# Fitting an antibody to a mixed surface on L,D-transpeptidase 3

How does an antibody cover exposed aromatic and aliphatic side chains while accommodating the acids, bases and backbone groups around them? That is the problem posed by this site on the catalytic domain of probable L,D-transpeptidase 3 from Mycobacterium tuberculosis.

Target sequence: VVGVASISQHTFTVSIDGVEEGPPPPLPAPHHRVHFGEDGVMPASMGRPEYPTPVGSYTVLSKERSVIMDSSSVGIPVDDPDGYRLSVDYAVRITSRGLYVHSAPWALPALGLENVSHGCISLSREDAEWYYNAVDIGDPVIVQ

Starting antibody Fv: VH: QITLKESGPTLVKPTQTLTLTCTFSGFSLSTVVILISWIRQPPGKALEWLASINALDFKYYNPSLKSRLTVTKDTSKNQVVLTMTNMDPVDTATYYCARFIWNSESYWGQGTLVTVSS VL: DIQMTQSPSSLSTSVGDRVTITCRASQDIMRHLAWYQQKPGKAPKLLIYDASTLQSGVASRFSGSGSGTDFTFTISSLQPEDVATYFCQQQDKLPWTFGQGTKLEIK

Structure prediction before any mutation:
């Protein structure tokens, strides 16, 4: 299973055995830029300009049904007034430092339209659950 | 120190529009995971979430009340404003402004009682 | 909408007693549940989030457990200042919904 995050297109594209596969494409929405009807193409949101998602090739390191993420990963102490700590679902880890593909219901308005995360690859709950169940440890993830 | 304070009228007449302002301090509204939220509590009843807004102006409304609610922000003043149209006596409640982090902590203002009566 | 059902609706017990309050969600909310304390005339105070995580500054006698649909809030040894109403809240899906509350009194 190969995942490809396109920063410029705001997509996460999945291929299984060289074939693009995934959940049924979402219905057209005013916020969706991806061509409607393409299998394996998911609306996504990557890191905003202040916290870009690093371009490169990665592998799936772990899968967690739920994981705690916090602001220390971007240099903001958790106990700072601007700090945060939250539980994140359907998390697929691709770096040892804590870069994930995960469910981000708070980012739903931005999926397929703009990059608003602190570096992680954000998906809808349904798309994140699908990828989580499809992917295995060692599978490639490419950020471009 | 995180603080939030609700301000606005304490008495409105039926059919009037309620406008409440939340003024907050001690944090920045700077990330998508932080929501400034409005929640109300009718006397003796459960809390009811109304609306939320985040740093990128993403707005979330309780579907049962969406046609009556508008939430906006003024980041330069650290303020969030709730507007609720066509008030009715059943809308009599204490209205709270709160800071939520998704699936995480919250901090609440003291609340303001709004009575809807002729 | 996710319905939150608390039990009991009221409770009267003695200082030093263990208090247990339950909350049931109408569907699986994983661990996305918070517990609040509310005293008369005051705003809710968050005690516990994510089912079991204690908010900063909250006394260690308060605890929470559970996942899925069934959740438990416990006060290990009731203190006089714990007289309040206690609410659960699910944070899994909008609209966020709250339990009806449990009024706790001292005998």
């Amino acid at each position: 299973v190969v995942g490809v995050a396109s920063i410029s297109q705001h997509t996460f594209t999945v291929s299984i055995d060289g074939v693009e596969e995934g959940p049924p494409p979402p219905l057209p929405a005013p916020h969706h830029r991806v061509h409607f009807g393409e299998d394996g193409v998911m609306p996504a949101s990557m890191g905003r300009p202040e916290y870009p998602t690093p371009v490169g090739s990665y592998t799936v390191l772990s899968k967690e049904r739920s994981v705690i993420m916090d602001s220390s990963s971007v240099g903001i102490p958790v106990d700072d007034p601007d700090g945060y700590r939250l539980s994140v679902d359907y998390a697929v880890r691709i770096t040892s430092r804590g870069l994930y593909v995960h469910s981000a219901p708070w980012a739903l308005p931005a999926l397929g339209l703009e990059n608003v995360s602190h570096g992680c690859i954000s998906l809808s709950r349904e798309d994140a659950e699908w990828y989580y169940n499809a992917v295995d440890i060692g599978d490639p993830v490419i950020v471009q | 120190q995180i603080t939030l304070k609700e301000s606005g009228p304490t008495l409105v007449k039926p059919t009037q529009t309620l406008t409440l302002t939340c003024t907050f301090s001690g944090f920045s509204l700077s990330t998508v995971v932080i929501l400034i939220s409005w929640i109300r509590q009718p006397p003796g009843k459960a809390l009811e979430w109304l609306a939320s807004i985040n740093a990128l102006d993403f707005k979330y409304y309780n579907p049962s009340l969406k046609s009556r609610l508008t939430v906006t922000k003024d980041t330069s003043k650290n303020q969030v404003v709730l507007t609720m149209t066509n008030m009715d006596p059943v809308d009599t409640a204490t209205y709270y402004c709160a800071r939520f982090i998704w699936n995480s902590e919250s901090y609440w203002g003291q609340g303001t009682l709004v009575t809807v009566s002729s | 909408d996710i319905q939150m059902t608390q039990s009991p609706s009221s409770l009267s017990t003695s200082v030093g007693d263990r208090v247990t309050i339950t909350c049931r969600a109408s569907q699986d909310i994983m661990r996305h549940l918070a517990w609040y304390q509310q005293k008369p005339g005051k705003a809710p105070k968050l005690l516990i989030y994510d089912a079991s995580t204690l908010q900063s500054g909250v006394a260690s006698r308060f605890s929470g457990s559970g996942s899925g649909t069934d959740f438990t809030f416990t006060i290990s040894s009731l203190q006089p200042e714990d007289v309040a109403t206690y609410f659960c809240q699910q944070q899994d899906k909008l609209p966020w919904t709250f339990g009806q509350g449990t009024k706790l009194e001292i005998k």

Residues are numbered sequentially along each chain, not by an antibody convention. All structures and outcomes here are computed, and none has been confirmed by experiment.

## The heavy-chain loops and their light-chain neighbours

What does heavy-chain S28M + light-chain Y49D do to binding? Predicted binding is about unchanged, so the starting design remains the running best. Heavy-chain Met28, in CDR-H1, keeps serine's backbone hydrogen bond to target Asp82 and adds packing against it. Light-chain Tyr49, in the framework, only grazes target Arg85, so there is probably little to lose when aspartate makes no lasting contact.

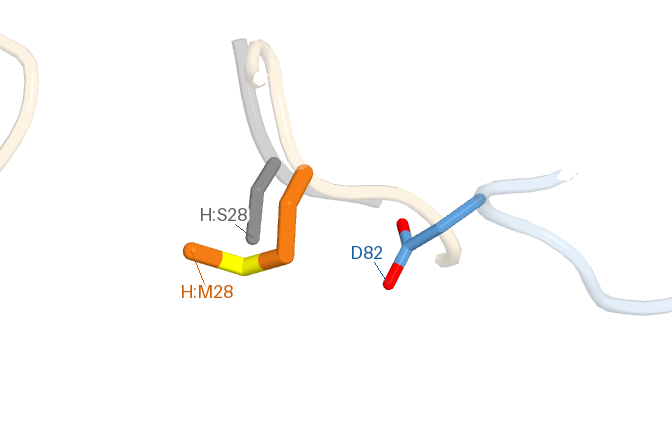
Heavy-chain S28M is shown beside target Asp82, with the old side chain gray, the new one orange and the target blue. The close-ups each come from a single predicted structure, whose polar contacts are dashed; a bond that most other predictions lack is treated as absent in the text.

How does heavy-chain W102Y + light-chain H32K compare with the running best? It probably underperforms and is dropped. In CDR-H3, tyrosine keeps tryptophan's contacts with target Pro105 and Trp106 and adds Leu86. In CDR-L1, lysine replaces histidine's hydrogen bond to target Asp89 with a salt bridge. However, heavy-chain Val33 leaves target Leu86 and heavy-chain Asn103 loses its hydrogen bond to target Ser87, which may outweigh the gains.

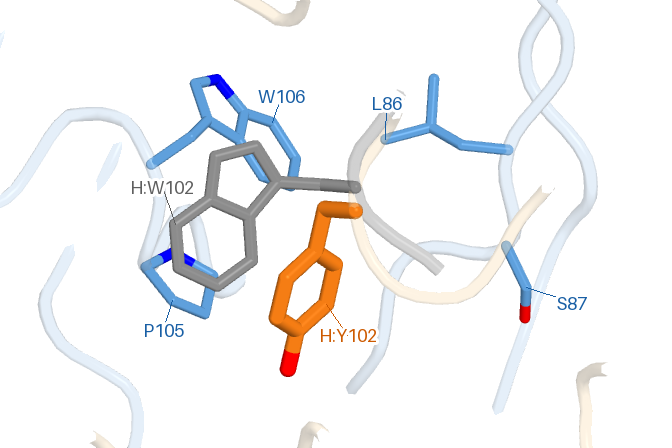
Heavy-chain W102Y is shown with target Leu86, Ser87, Pro105 and Trp106.

In which direction does heavy-chain L56R + F58H move binding? Upward: predicted binding improves, and this mutant becomes the running best. The original CDR-H2 side chains offer only packing, leucine against target Val116 and phenylalanine against Pro109 and Ala110. Their replacements preserve it and also engage target Glu114, arginine through a salt bridge and histidine through a hydrogen bond. Partnering that acid plausibly explains the shared gain.

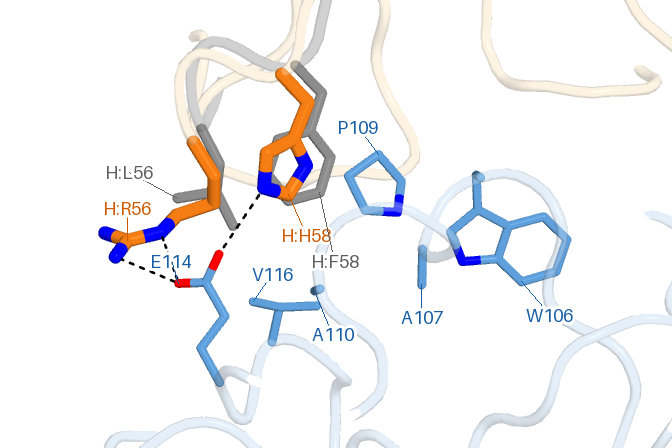
Heavy-chain L56R + F58H is shown with target Pro109, Ala110, Glu114 and Val116.

What happens to affinity with heavy-chain H58Y + light-chain M30F? Predicted affinity falls sharply, and the mutant is discarded. Tyrosine replaces the histidine bonded to target Glu114, and phenylalanine replaces a flexible CDR-L1 methionine lying against target Arg65 and Asp89. The antibody can no longer be placed reliably, so new contacts cannot explain the loss.

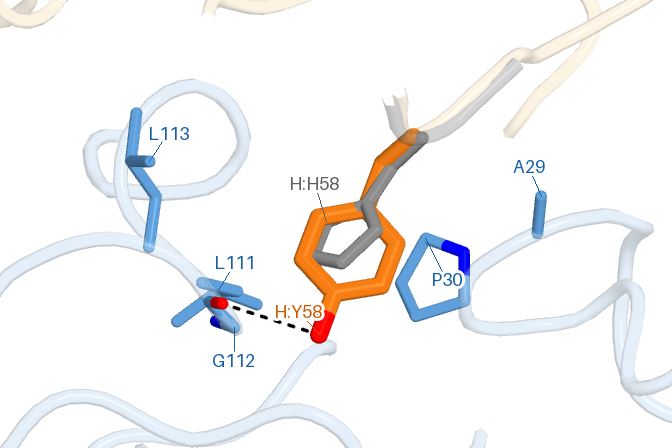
Heavy-chain H58Y is shown near target Leu111, Gly112 and Leu113, with the old binder laid onto the new pose.

Is the antibody improved by heavy-chain S28R + R56K? The prediction suggests so, and both substitutions carry forward. Where serine offers target Asp82 only a backbone hydrogen bond, heavy-chain Arg28 forms a salt bridge, rests against Pro81 and Asp82, and bonds backbone to backbone with Pro81. Heavy-chain Lys56 retains arginine's contacts with target Glu114 and Val116. The new charge pair is the likelier cause, although it is not tested alone.

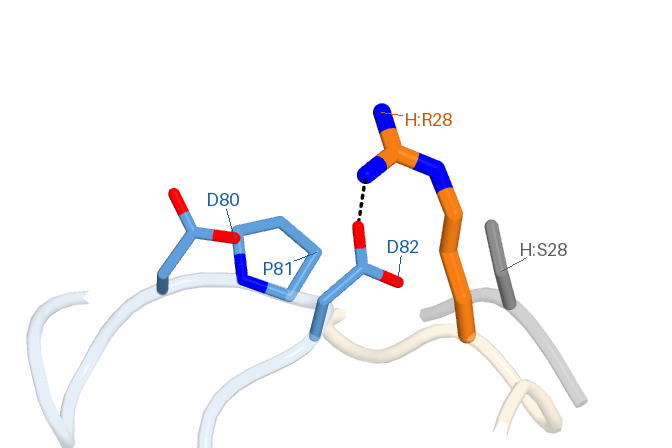
Heavy-chain S28R is shown with target Asp80, Pro81 and Asp82.

## The hydrophobic centre and the adjoining strands

What consequence does heavy-chain V33I + N103S have for binding? Modelled binding becomes much weaker, and neither substitution is kept. In the running best, the valine nestles against target Tyr84, Leu86 and Trp106, while the asparagine bonds to the backbone of target Ser87. Isoleucine adds a carbon and serine shortens the reach, but no trustworthy complex emerges to show their effects.

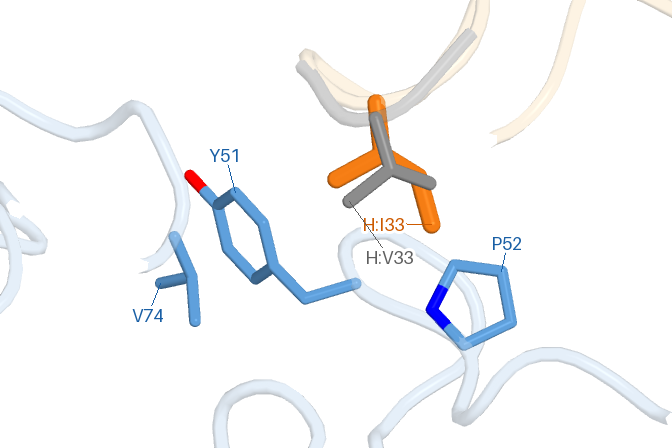
Heavy-chain V33I is shown near target Tyr51, Pro52 and Val74, with the old binder laid onto the new pose.

How does heavy-chain N103S + light-chain M30F fare against the running best? It probably underperforms slightly and is set aside. Serine loses the hydrogen bond and merely brushes target Ser87. Phenylalanine keeps methionine's contact with target Arg65 but exchanges Asp89 and Arg125 for Ser66. Because this mutant still docks, suspicion for the two earlier collapses shifts toward heavy-chain H58Y and V33I.

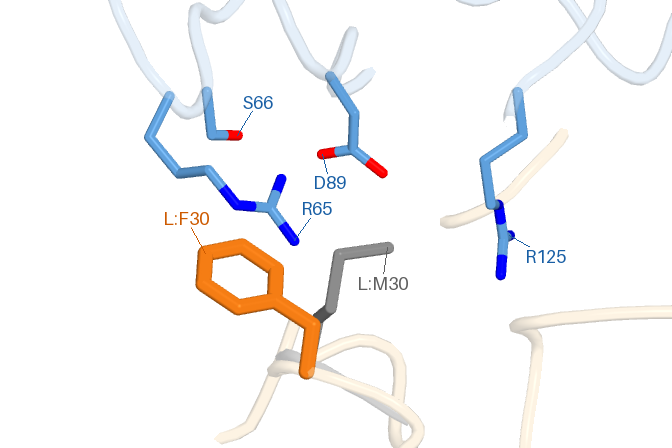
Light-chain M30F is shown with target Arg65, Ser66, Asp89 and Arg125.

Which way does binding shift with heavy-chain I101D + W102N? Steeply downward in the prediction, so the running best stands. The isoleucine covers target Tyr84, and the tryptophan covers Pro105 and Trp106. The mutant has no dependable binding arrangement, plausibly because small polar side chains cover this greasy patch poorly and are costly to strip of water.

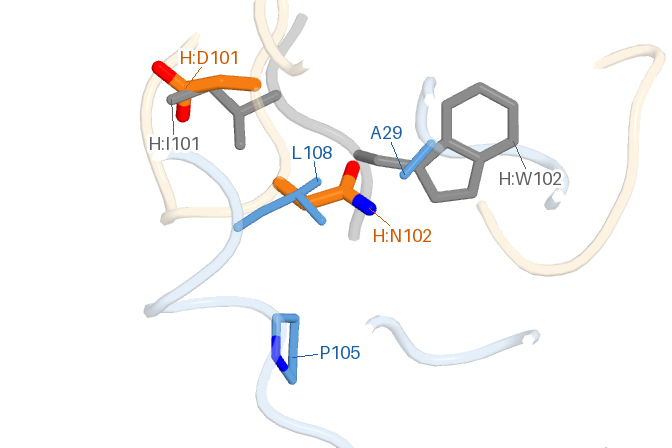
Heavy-chain I101D + W102N is shown near target Ala29, Pro105 and Leu108, with the old binder laid onto the new pose.

How does affinity respond to heavy-chain K56R + light-chain M30Y? Predicted affinity rises, making this mutant the running best. Arginine meets target Glu114 and Val116 just as lysine does. Tyrosine lies against target Arg65 and Ser66, giving up methionine's contacts with Asp89 and Arg125. Phenylalanine touches the same pair in a slightly poorer mutant, so contacts alone do not explain this gain.

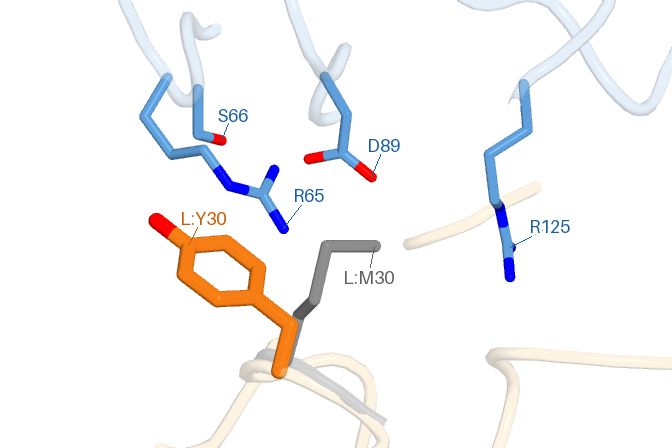
Light-chain M30Y is shown with target Arg65, Ser66, Asp89 and Arg125.

Does light-chain Y30S + H32N improve the antibody? It appears not; computed binding worsens greatly, and the pair is rejected. These substitutions remove both the ring resting on target Arg65 and Ser66 and the histidine bonded to target Asp89. Smaller side chains may leave CDR-L1 poorly supported, but the resulting structure is too uncertain to tell.

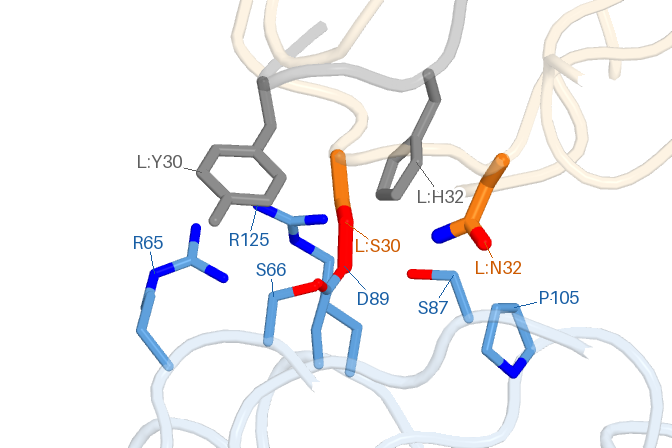
Light-chain Y30S + H32N is shown with target Arg65, Ser66, Ser87 and Asp89.

## The acidic rim and the surface within it

What does heavy-chain R28S + N103S do to binding? Predicted binding becomes weaker, so the running best stays. Heavy-chain Ser28 makes a backbone hydrogen bond to target Asp82 but lacks arginine's salt bridge and packing. Heavy-chain Ser103 again misses the hydrogen bond to target Ser87. Either loss could contribute.

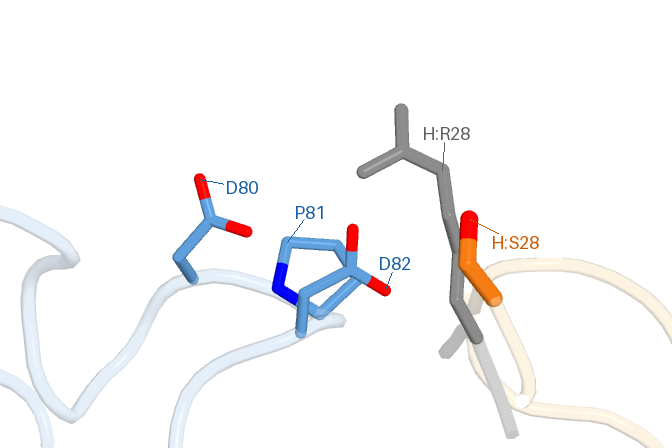
Heavy-chain R28S is shown with target Asp80, Pro81 and Asp82.

How does heavy-chain R28S + R56A compare with the running best? It probably underperforms by a wide margin and is dropped. The salt bridges to target Asp82 and Glu114 both disappear, and alanine scarcely reaches target Val116. Since the previous mutant also carries R28S, heavy-chain R56A appears costlier than N103S in this setting.

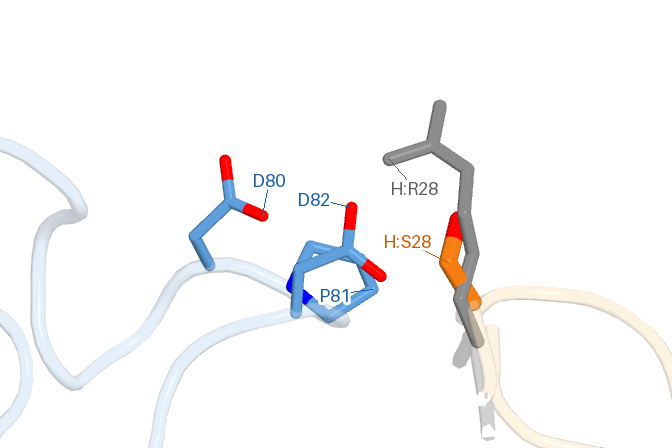
Heavy-chain R28S is drawn beside target Asp80, Pro81 and Asp82.

In which direction does heavy-chain R28N + N54L take binding? Downward: modelled binding deteriorates severely, and neither substitution survives. Asparagine cannot reproduce arginine's salt bridge with target Asp82, while leucine replaces a polar CDR-H2 residue that hardly meets target Trp106. With no credible placement of the antibody, the cause remains unresolved.

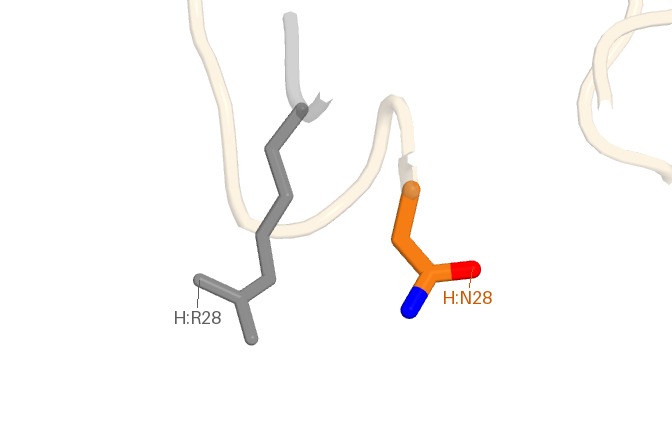
Heavy-chain R28N is shown with the old binder laid onto the new pose and no target residue close enough to draw.

What happens to affinity when heavy-chain H58F + light-chain Y30M is introduced? Predicted affinity falls a long way, so these reversions are rejected. Phenylalanine still rests on target Pro109 and Ala110 but cannot hydrogen-bond to Glu114, and heavy-chain Arg56 slips off target Val116. Methionine keeps target Arg65 while trading Ser66 for Asp89 and Tyr90. The lost hydrogen bond may matter, although the two effects cannot be separated.

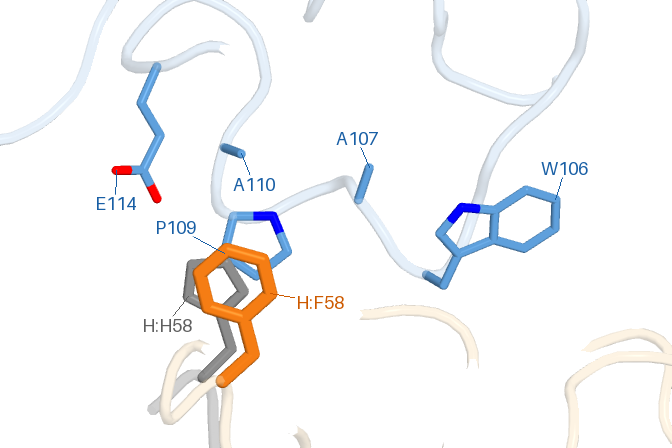
Heavy-chain H58F is shown with target Trp106, Pro109, Ala110 and Glu114.

Is the antibody improved by heavy-chain V33Y + light-chain Y30S? It appears not; predicted binding is about the same, and the running best is retained. Tyrosine keeps valine's contacts with target Tyr84, Leu86 and Trp106, and also touches target His118 and bonds to its backbone. Serine exchanges ring packing for a hydrogen bond to target Asp89. Both substitutions may be neutral, which would implicate light-chain H32N in the earlier loss, or one may offset the other.

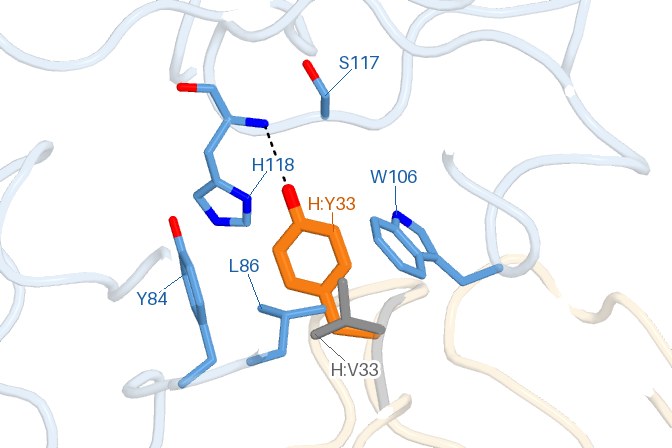
Heavy-chain V33Y is shown with target Tyr84, Leu86, Trp106 and His118.

## The whole interface

The best design overall carries heavy-chain S28R + L56R + F58H and light-chain M30Y. It is predicted to bind far better than the start, with a confidently modelled interface.

Final sequence: VH: QITLKESGPTLVKPTQTLTLTCTFSGFRLSTVVILISWIRQPPGKALEWLASINARDHKYYNPSLKSRLTVTKDTSKNQVVLTMTNMDPVDTATYYCARFIWNSESYWGQGTLVTVSS VL: DIQMTQSPSSLSTSVGDRVTITCRASQDIYRHLAWYQQKPGKAPKLLIYDASTLQSGVASRFSGSGSGTDFTFTISSLQPEDVATYFCQQQDKLPWTFGQGTKLEIK

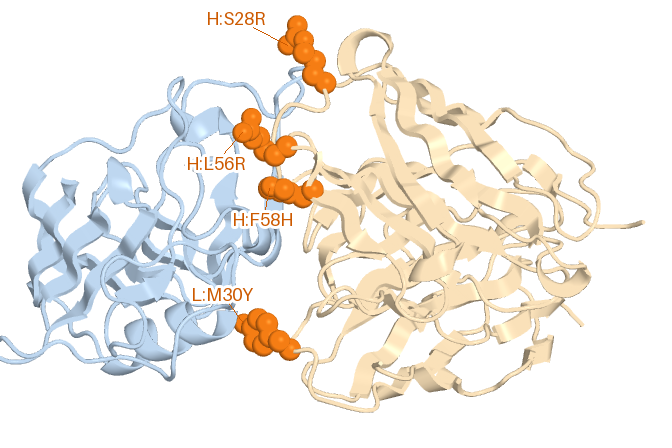
The final complex shows the target in pale blue, the binder in pale orange and the side chains that differ from the start as orange spheres.

The predictions favor a hydrophobic centre flanked by partners for the target's acids. Heavy-chain Val33, Ile101 and Trp102 cover target Tyr84, Leu86, Pro105 and Trp106, while heavy-chain Asn103 and Ser104 hydrogen-bond to the adjoining target strand. At the rim, long positive side chains at heavy-chain positions 28 and 56 pair with target Asp82 and Glu114, and heavy-chain His58 combines packing with a hydrogen bond. Light-chain Tyr30 lies against target Arg65 and Ser66, though serine there can suffice alongside heavy-chain Tyr33, and light-chain His32 bonds to target Asp89.

The predictions disfavor removing the rim's positive charges, putting small polar residues at heavy-chain positions 101 and 102, shortening heavy-chain Asn103 or replacing either histidine. At heavy-chain position 33, shape may matter more than size, since tyrosine is accommodated while isoleucine is suspect. Because every mutant changes two residues, these preferences for individual positions remain inferences.